A phenylalanine on a short helix marks the centre of this site, surrounded by valine, isoleucine and proline side chains, with arginines off to one side. The target is a 4Fe-4S ferredoxin-type domain-containing protein, possibly just one domain of it, and the binder is an 83-residue helical minibinder. Nothing here has been assayed: every structure and every effect on binding is a model's prediction.

Target sequence: MARSRNSTSTRRGHILIERDTCKACGLCISVCPQQVIGFSDTLNEKGYYPAEFLDQVDADTLNHCTGCAFCAIICPDVAIEVYRD

Starting binder: QDIYEMSDKELFEFLKMILYRLFKIYYNRPISKKSKLRVIRLFKKAKKRLYAIKNKEFDSIDELIDAGNEIIMDFRNKALKIQ

This is the structural model for those sequences.
């Protein structure tokens, strides 16, 4: 059995990524436990395909952002802000 | 994978992985040998703090995540200042 804290495990957050600050290193993607960050298919001003938050209102993602902030902590360019909803 | 479905062991290993990744970022910057030793000392202190929370009781997984986040953020903020 998985550990059950399900009734209180619905903490939700979202992130904002500064597209033109991001240099597409991929570290935020690699540390997101919810796997809700990917690469954009459109270039930013600096010529990178920046990281992009995938957990929008549509339900395409398997999991949801929890506001844990590890993406912001790991970003070497300080491109990410985290919000708890 | 869902962080709320991780076991305590899995979550602790996840927190250690994040700290290790941050250590590599700040250790591999173009900084002096003395500064690299300071990053090592900060990393060892942060790792010890993470191990100290391993046996603490938390009311929720969110509190465990937040405790780990605080330790990792403290390391990052201090390592940022090393020249």
């Amino acid at each position: 059995m998985a550990r059950s804290r399900n009734s209180t495990s619905t903490r939700r957050g979202h992130i904002l990524i500064e597209r033109d600050t991001c240099k597409a290193c991929g570290l935020c993607i690699s540390v997101c436990p919810q796997q809700v960050i990917g690469f954009s298919d459109t270039l930013n001003e600096k010529g990178y395909y920046p990281a992009e938050f995938l957990d929008q209102v549509d339900a395409d993602t398997l999991n949801h952002c929890t506001g844990c902030a590890f993406c912001a902590i790991i970003c070497p360019d300080v491109a990410i802000e985290v919000y708890r909803d | 994978q869902d962080i709320y479905e991780m076991s305590d062991k899995e979550l602790f290993e996840f927190l250690k992985m994040i700290l290790y990744r941050l250590f590599k970022i700040y250790y591999n910057r173009p900084i002096s040998k003395k500064s690299k030793l300071r990053v090592i000392r900060l990393f060892k202190k942060a790792k010890k703090r993470l191990y100290a929370i391993k046996n603490k009781e938390f009311d929720s997984i969110d509190e465990l995540i937040d405790a780990g986040n605080e330790i990792i953020m403290d390391f990052r903020n201090k390592a940022l200042k090393i020249q």

At the start, binder F14, L15 and I18 from helix 1 and I65 and N69 from helix 3 gather around target F70. Binder L22, I72 and M73 cover target I73, while binder D62 and D66 pair with target arginines. Each round edits the reference, meaning the best design so far, and is compared with it.

Round 1 is D2→E + L11→Y. Per the model, binding moves downward. Binder E2, in the N-terminal loop, only grazes the target. Y11 in helix 1 reaches target F70, but binder I65 and N69 lose that ring and I3 leaves target P33. The new contact may come at the expense of better ones.

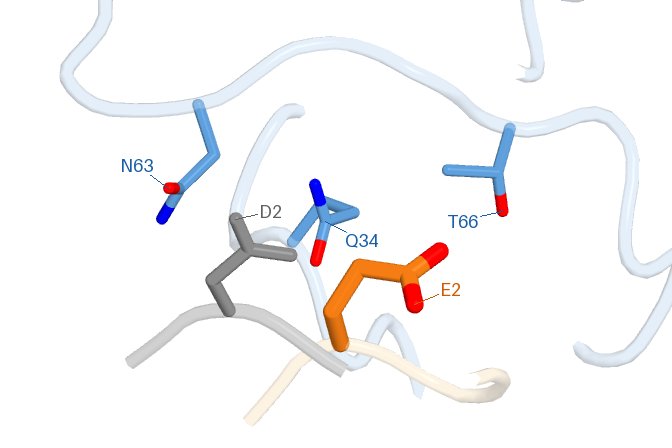
D2→E beside target Q34, N63 and T66, with the old side chain gray, the new one orange and target residues blue. In every panel, a dashed line is a polar contact in that particular model; the text counts only contacts that most of the models share.

In round 2, when it comes to S7→W + I65→Y, predicted binding gets much worse. Binder loop residue S7 has no lasting contact in the reference, whereas I65 lies against target F70. The variant cannot be placed reliably. Crowding by the tyrosine is plausible, but the tryptophan could also contribute.

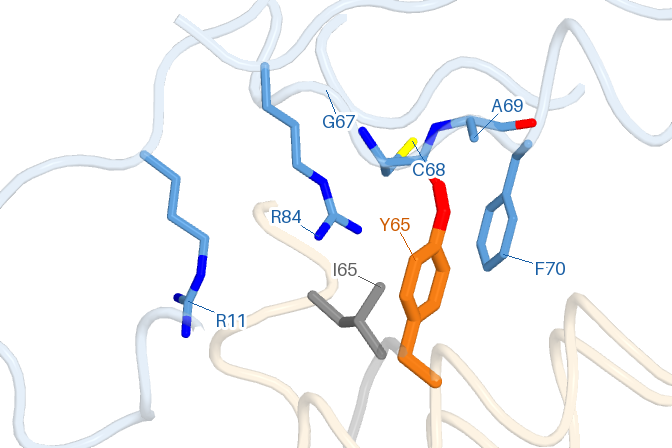
I65→Y with target R11, G67, C68, A69, F70 and R84.

Round 3 is R76→Y. Predicted direction of binding: sharply downward. The helix 3 arginine only skims target A72, I73, C75 and V78, yet with tyrosine no dependable complex emerges. Such light contacts do not explain so large a loss.

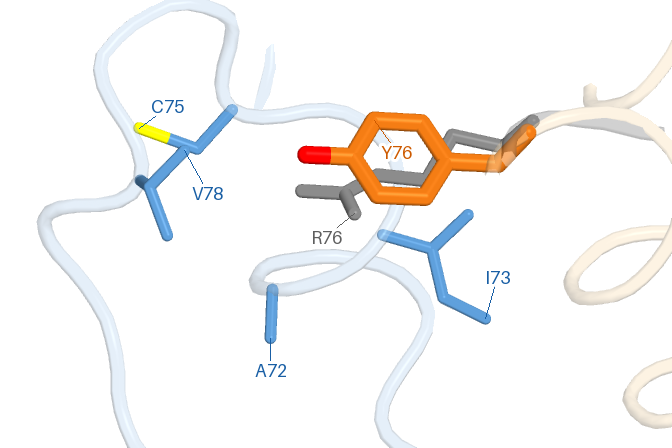
R76→Y laid onto the earlier design's pose, near target A72, I73, C75 and V78.

Once D66→W is considered in round 4, binding is expected to decrease. The helix 3 aspartate forms salt bridges with target R11 and R84, while tryptophan finds no steady partner. New packing of binder Y4 on target R11 and binder L11 on target F70 does not compensate. A bulky indole probably fits this polar edge poorly.

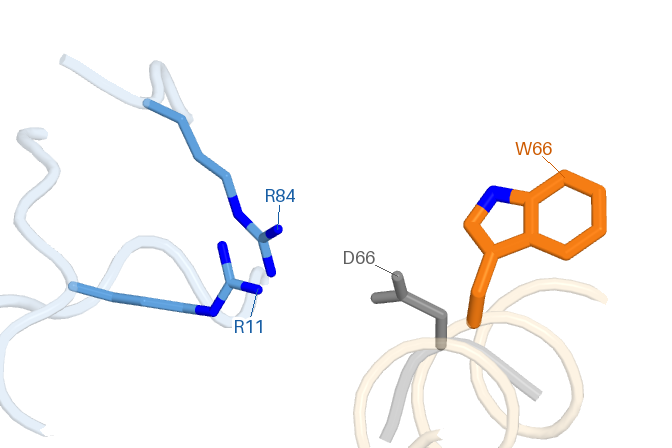
D66→W with target R11 and R84.

Round 5 is R21→M + L64→M, and modelled binding moves upward. In helix 1, position 21 trades a hydrogen bond to target S30 for packing against target V31 and I74, and binder R76 settles against target I73. Position 64 in helix 3 makes no steady contact either way. A flexible, nonpolar methionine meeting a nonpolar patch is the likelier explanation, though the edits are not tested separately. Both enter the reference.

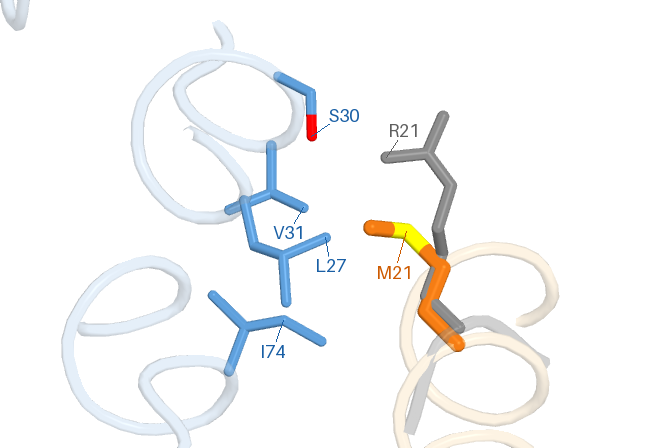
R21→M with target L27, S30, V31 and I74.

Round 6 returns to D66→W on the updated reference, and predicted binding gets much worse. The aspartate again bridges to target R11 and R84, but this time the tryptophan variant has no trustworthy placement. The size of an edit's penalty can evidently depend on the surrounding sequence.

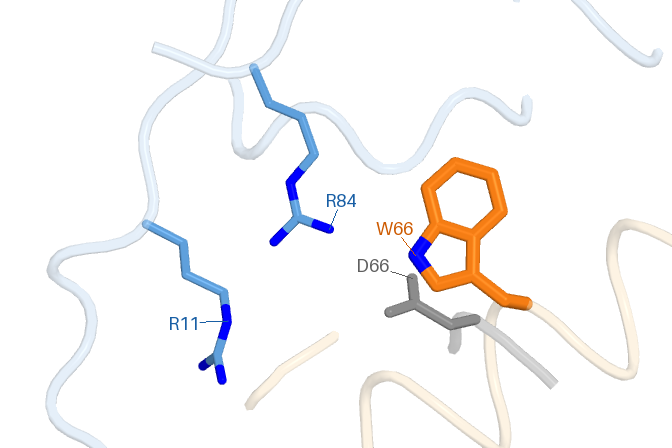
D66→W beside target R11 and R84.

Round 7 is Y4→F. Computed direction of binding: downward. In the reference, this loop tyrosine rests on target S9 and T66, with a backbone hydrogen bond to target R5. Phenylalanine rests on target R11 and T66 instead. Despite gains at binder I3 and R76, binder D2 loses its hydrogen bond to target Q34, and D66 its salt bridge to target R11. The hydroxyl may help orient the loop among polar neighbours.

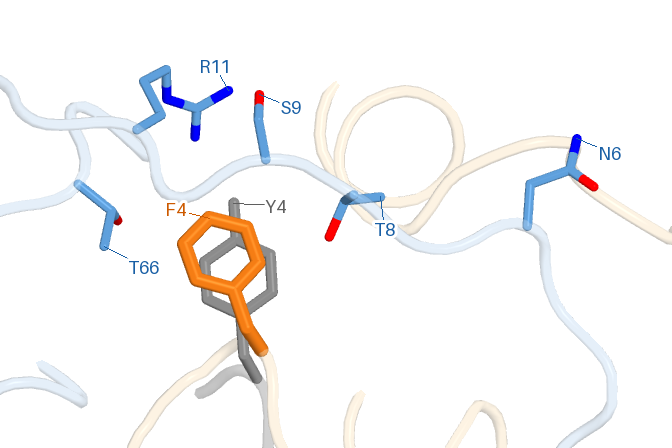
Y4→F with target N6, T8, S9, R11 and T66.

With E5→D + I72→K in round 8, binding is expected to decrease steeply. Binder loop residue E5 only brushes target R5, as I72 in helix 3 does target I73, and the variant yields no convincing complex. A lysine charge beside the hydrophobic patch may be costly, although its share of the loss is unknown.

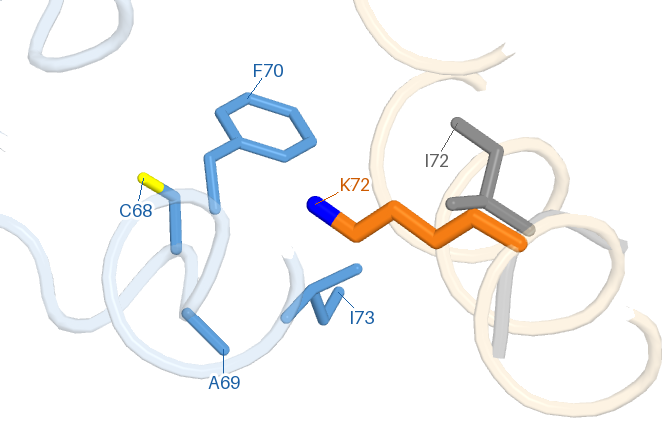
I72→K laid onto the earlier design's pose, near target C68, A69, F70 and I73.

Round 9 is S7→A. Per the model, binding moves neither up nor down to any clear degree. Neither side chain holds a target contact from this loop position, so the serine hydroxyl appears dispensable. The reference keeps S7.

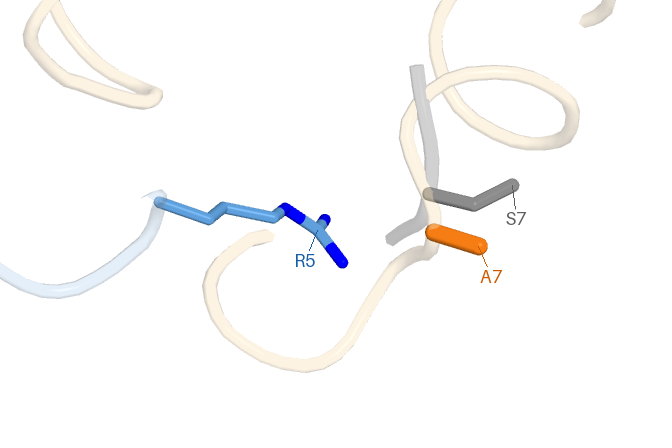
S7→A with target R5.

As for F14→M in round 10, predicted binding gets better. The helix 1 phenylalanine touches target V31, P33 and F70, and methionine keeps P33 and F70. Meanwhile binder I3 reaches target F70, and binder I65 reaches target C68. A slimmer, more adaptable side chain may let its neighbours close in. M14 is carried forward.

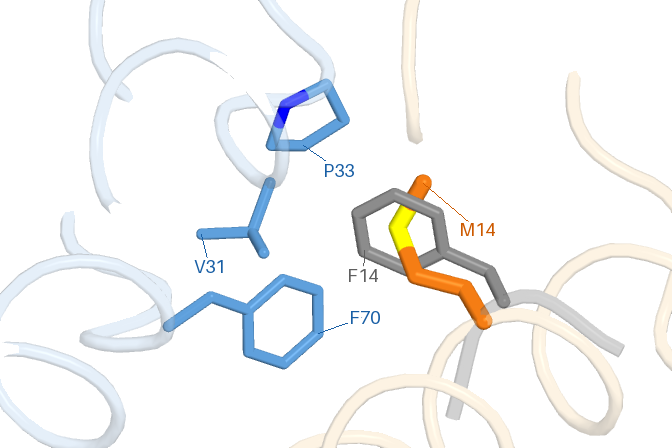
F14→M with target V31, P33 and F70.

Round 11 is I65→V + I72→L. Predicted direction of binding: upward. Both helix 3 positions behave as before, with V65 against target C68 and F70 and L72 just grazing target I73. The gains appear in helix 1, where binder L22 meets target I73 and binder I25 meets target L27 and I74. Small changes in shape may seat the helices better, with neither edit separable. Both join the reference.

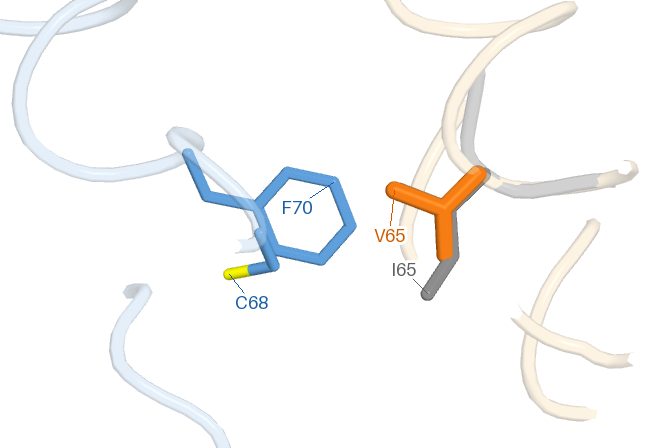
I65→V with target C68 and F70.

Once Y4→L + M14→V is considered in round 12, binding is expected to decrease. Binder Y4 now lies on target T10 and T66 and hydrogen-bonds to the backbone of target R11, whereas leucine merely skims target Q34. Binder V14 keeps target F70 but loses P33. The binder repositions, gaining contacts at target T8 and S9 while its first three residues lose theirs in part. Both replacements may lack the necessary reach.

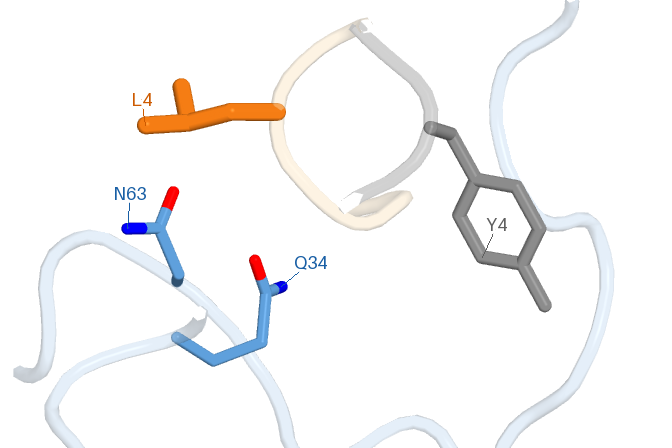
Y4→L near target Q34 and N63, with the old binder laid onto the new pose.

Round 13 is I18→K, and modelled binding moves far downward. Lysine in helix 1 still lies against target V31 and F70, as isoleucine does, but the binder shifts and its N-terminal hydrogen bonds to target N63 and Q34 break. Placing a charge in this nonpolar centre probably costs far more than the retained packing returns.

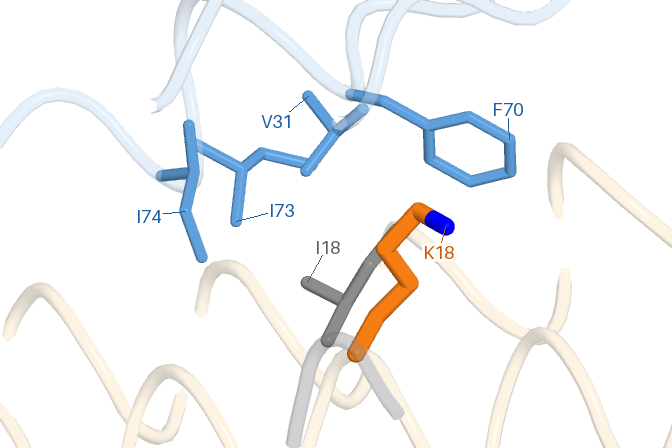
I18→K with target V31, F70, I73 and I74.

In round 14, when it comes to S7→M + L72→F, predicted binding gets worse. Binder M7 gains a faint touch on the target's own S7, and F72 presses on target I73 more fully than leucine. However, the binder moves, picking up target S9 and losing hydrogen bonds to target N63 and Q34. The larger residues may improve local contact while disturbing the overall fit.

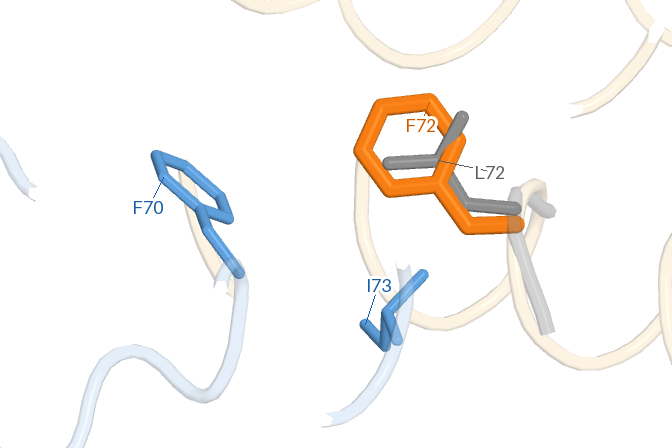
L72→F with target F70 and I73.

Round 15 is D2→Y + N69→W. Computed direction of binding: sharply downward. Binder N69 in helix 3 hydrogen-bonds to the backbone of target C68 while touching target F70 and I73; tryptophan lies on target A69 instead. Position 2 exchanges its hydrogen bond to target Q34 for packing on target L62, and the complex rearranges. Large rings seem poor substitutes for these small polar anchors, though either edit could dominate.

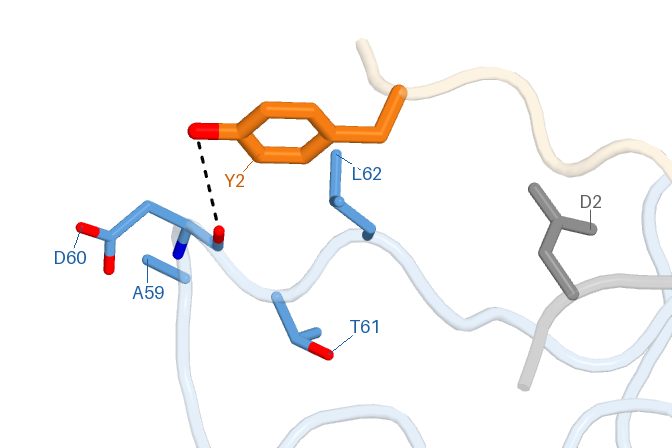
D2→Y near target A59, D60, T61 and L62, with the old binder laid onto the new pose.

With D2→S + I3→Y in round 16, binding is expected to stay roughly level. Serine gives up the hydrogen bond from binder D2 to target Q34. Tyrosine preserves isoleucine's contacts with target P33 and Q34 and leaves target F70, but adds target T66, C68 and a hydrogen bond to R11. Gains and losses may cancel, and the reference stands.

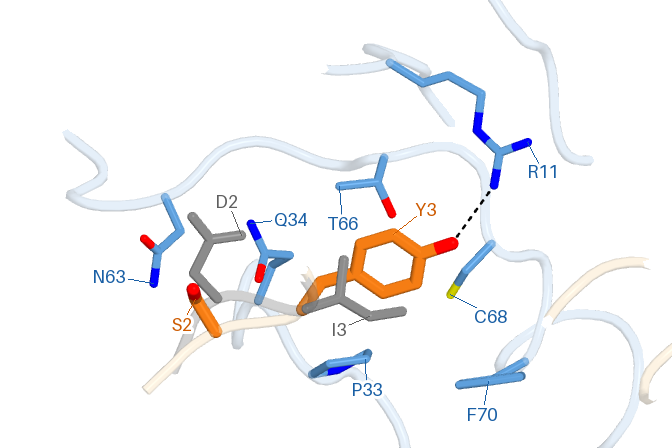
I3→Y and D2→S with target R11, P33, Q34, N63, T66, C68 and F70.

Round 17 is S60→N + D66→L. Per the model, binding hardly moves. Binder loop position 60 stays clear of the target, and leucine gives up the salt bridges to target R11 and R84. Unless N60 somehow compensates, those bridges are dispensable, which suggests that tryptophan's penalty here comes from its size or shape. Neither edit is kept.

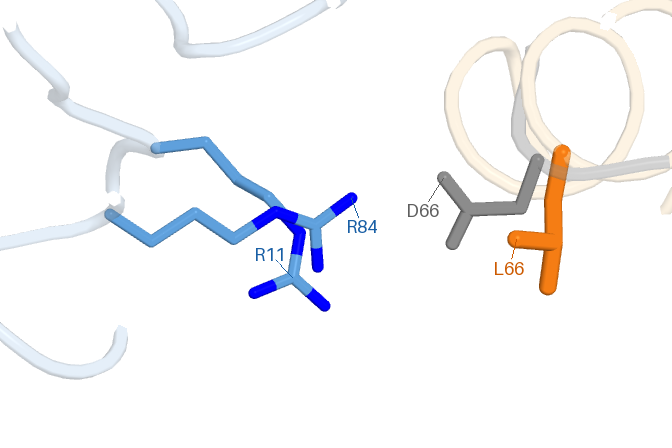
D66→L with target R11 and R84.

As for M6→Y + D59→E in round 18, predicted binding gets worse. Both are loop positions. Binder Y6 gains target P33 and a backbone hydrogen bond to target S7, where methionine has no steady contact. Binder E59 forms a salt bridge with target R5, and its backbone pairing slips from target R5 to N6. The accompanying shift costs N-terminal contacts with target N63, Q34 and P33, which apparently matter more.

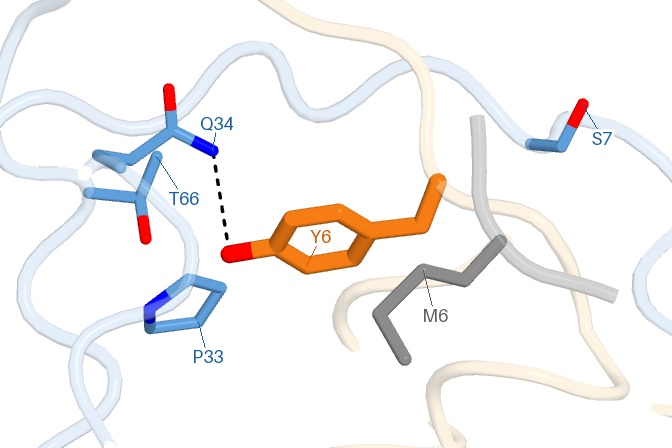
M6→Y with target S7, P33, Q34 and T66.

Round 19 is L11→P. Predicted direction of binding: downward. By now binder L11 rests on target F70, and proline loses that contact. The binder shifts, and its N-terminal loop again loses contacts with target N63, Q34 and P33. Proline lacks a backbone amide hydrogen and may also distort helix 1.

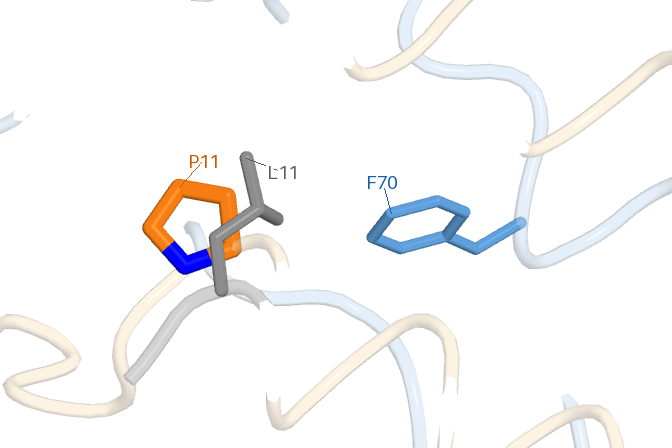
L11→P with target F70.

The best design overall is the reference from round 11, carrying F14→M + R21→M + L64→M + I65→V + I72→L. Its predicted binding is far better than the start's, and its interface is modelled with confidence.

Final binder: QDIYEMSDKELFEMLKMILYMLFKIYYNRPISKKSKLRVIRLFKKAKKRLYAIKNKEFDSIDEMVDAGNEILMDFRNKALKIQ

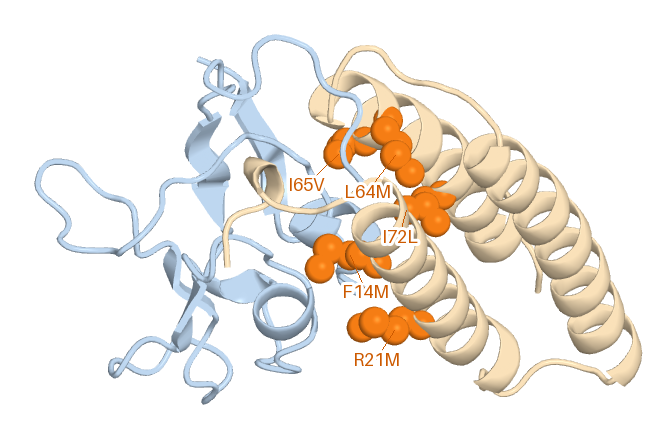
The whole final complex, with the target pale blue, the binder pale orange and side chains that differ from the start as orange spheres.

The predictions favor medium-sized nonpolar side chains around target F70, supplied by binder L11, M14, L15, I18 and V65. Methionine outperforms phenylalanine at position 14, the one improvement traced to a single edit. The same chemistry extends through binder M21, L22, I25 and M73 onto target L27, V31, I73 and I74, with an aliphatic residue alongside at position 72.

Around this core, the favored designs keep their polar anchors: binder N69 on the backbone of target C68, R76 on that of target I73, and an N-terminal loop along target P33, Q34 and N63, with tyrosine at position 4. Binder D62 and D66 complement the target's arginines, though leucine appears tolerated at 66.

The predictions argue against lysine at binder position 18, proline at 11, tryptophan at 66 and tyrosine at 76. Paired edits also cast doubt on large aromatics at 11, 65, 69 and 72, and on lysine at 72. Above all, they favor a close nonpolar fit around target F70 that leaves the binder's N-terminal loop in place.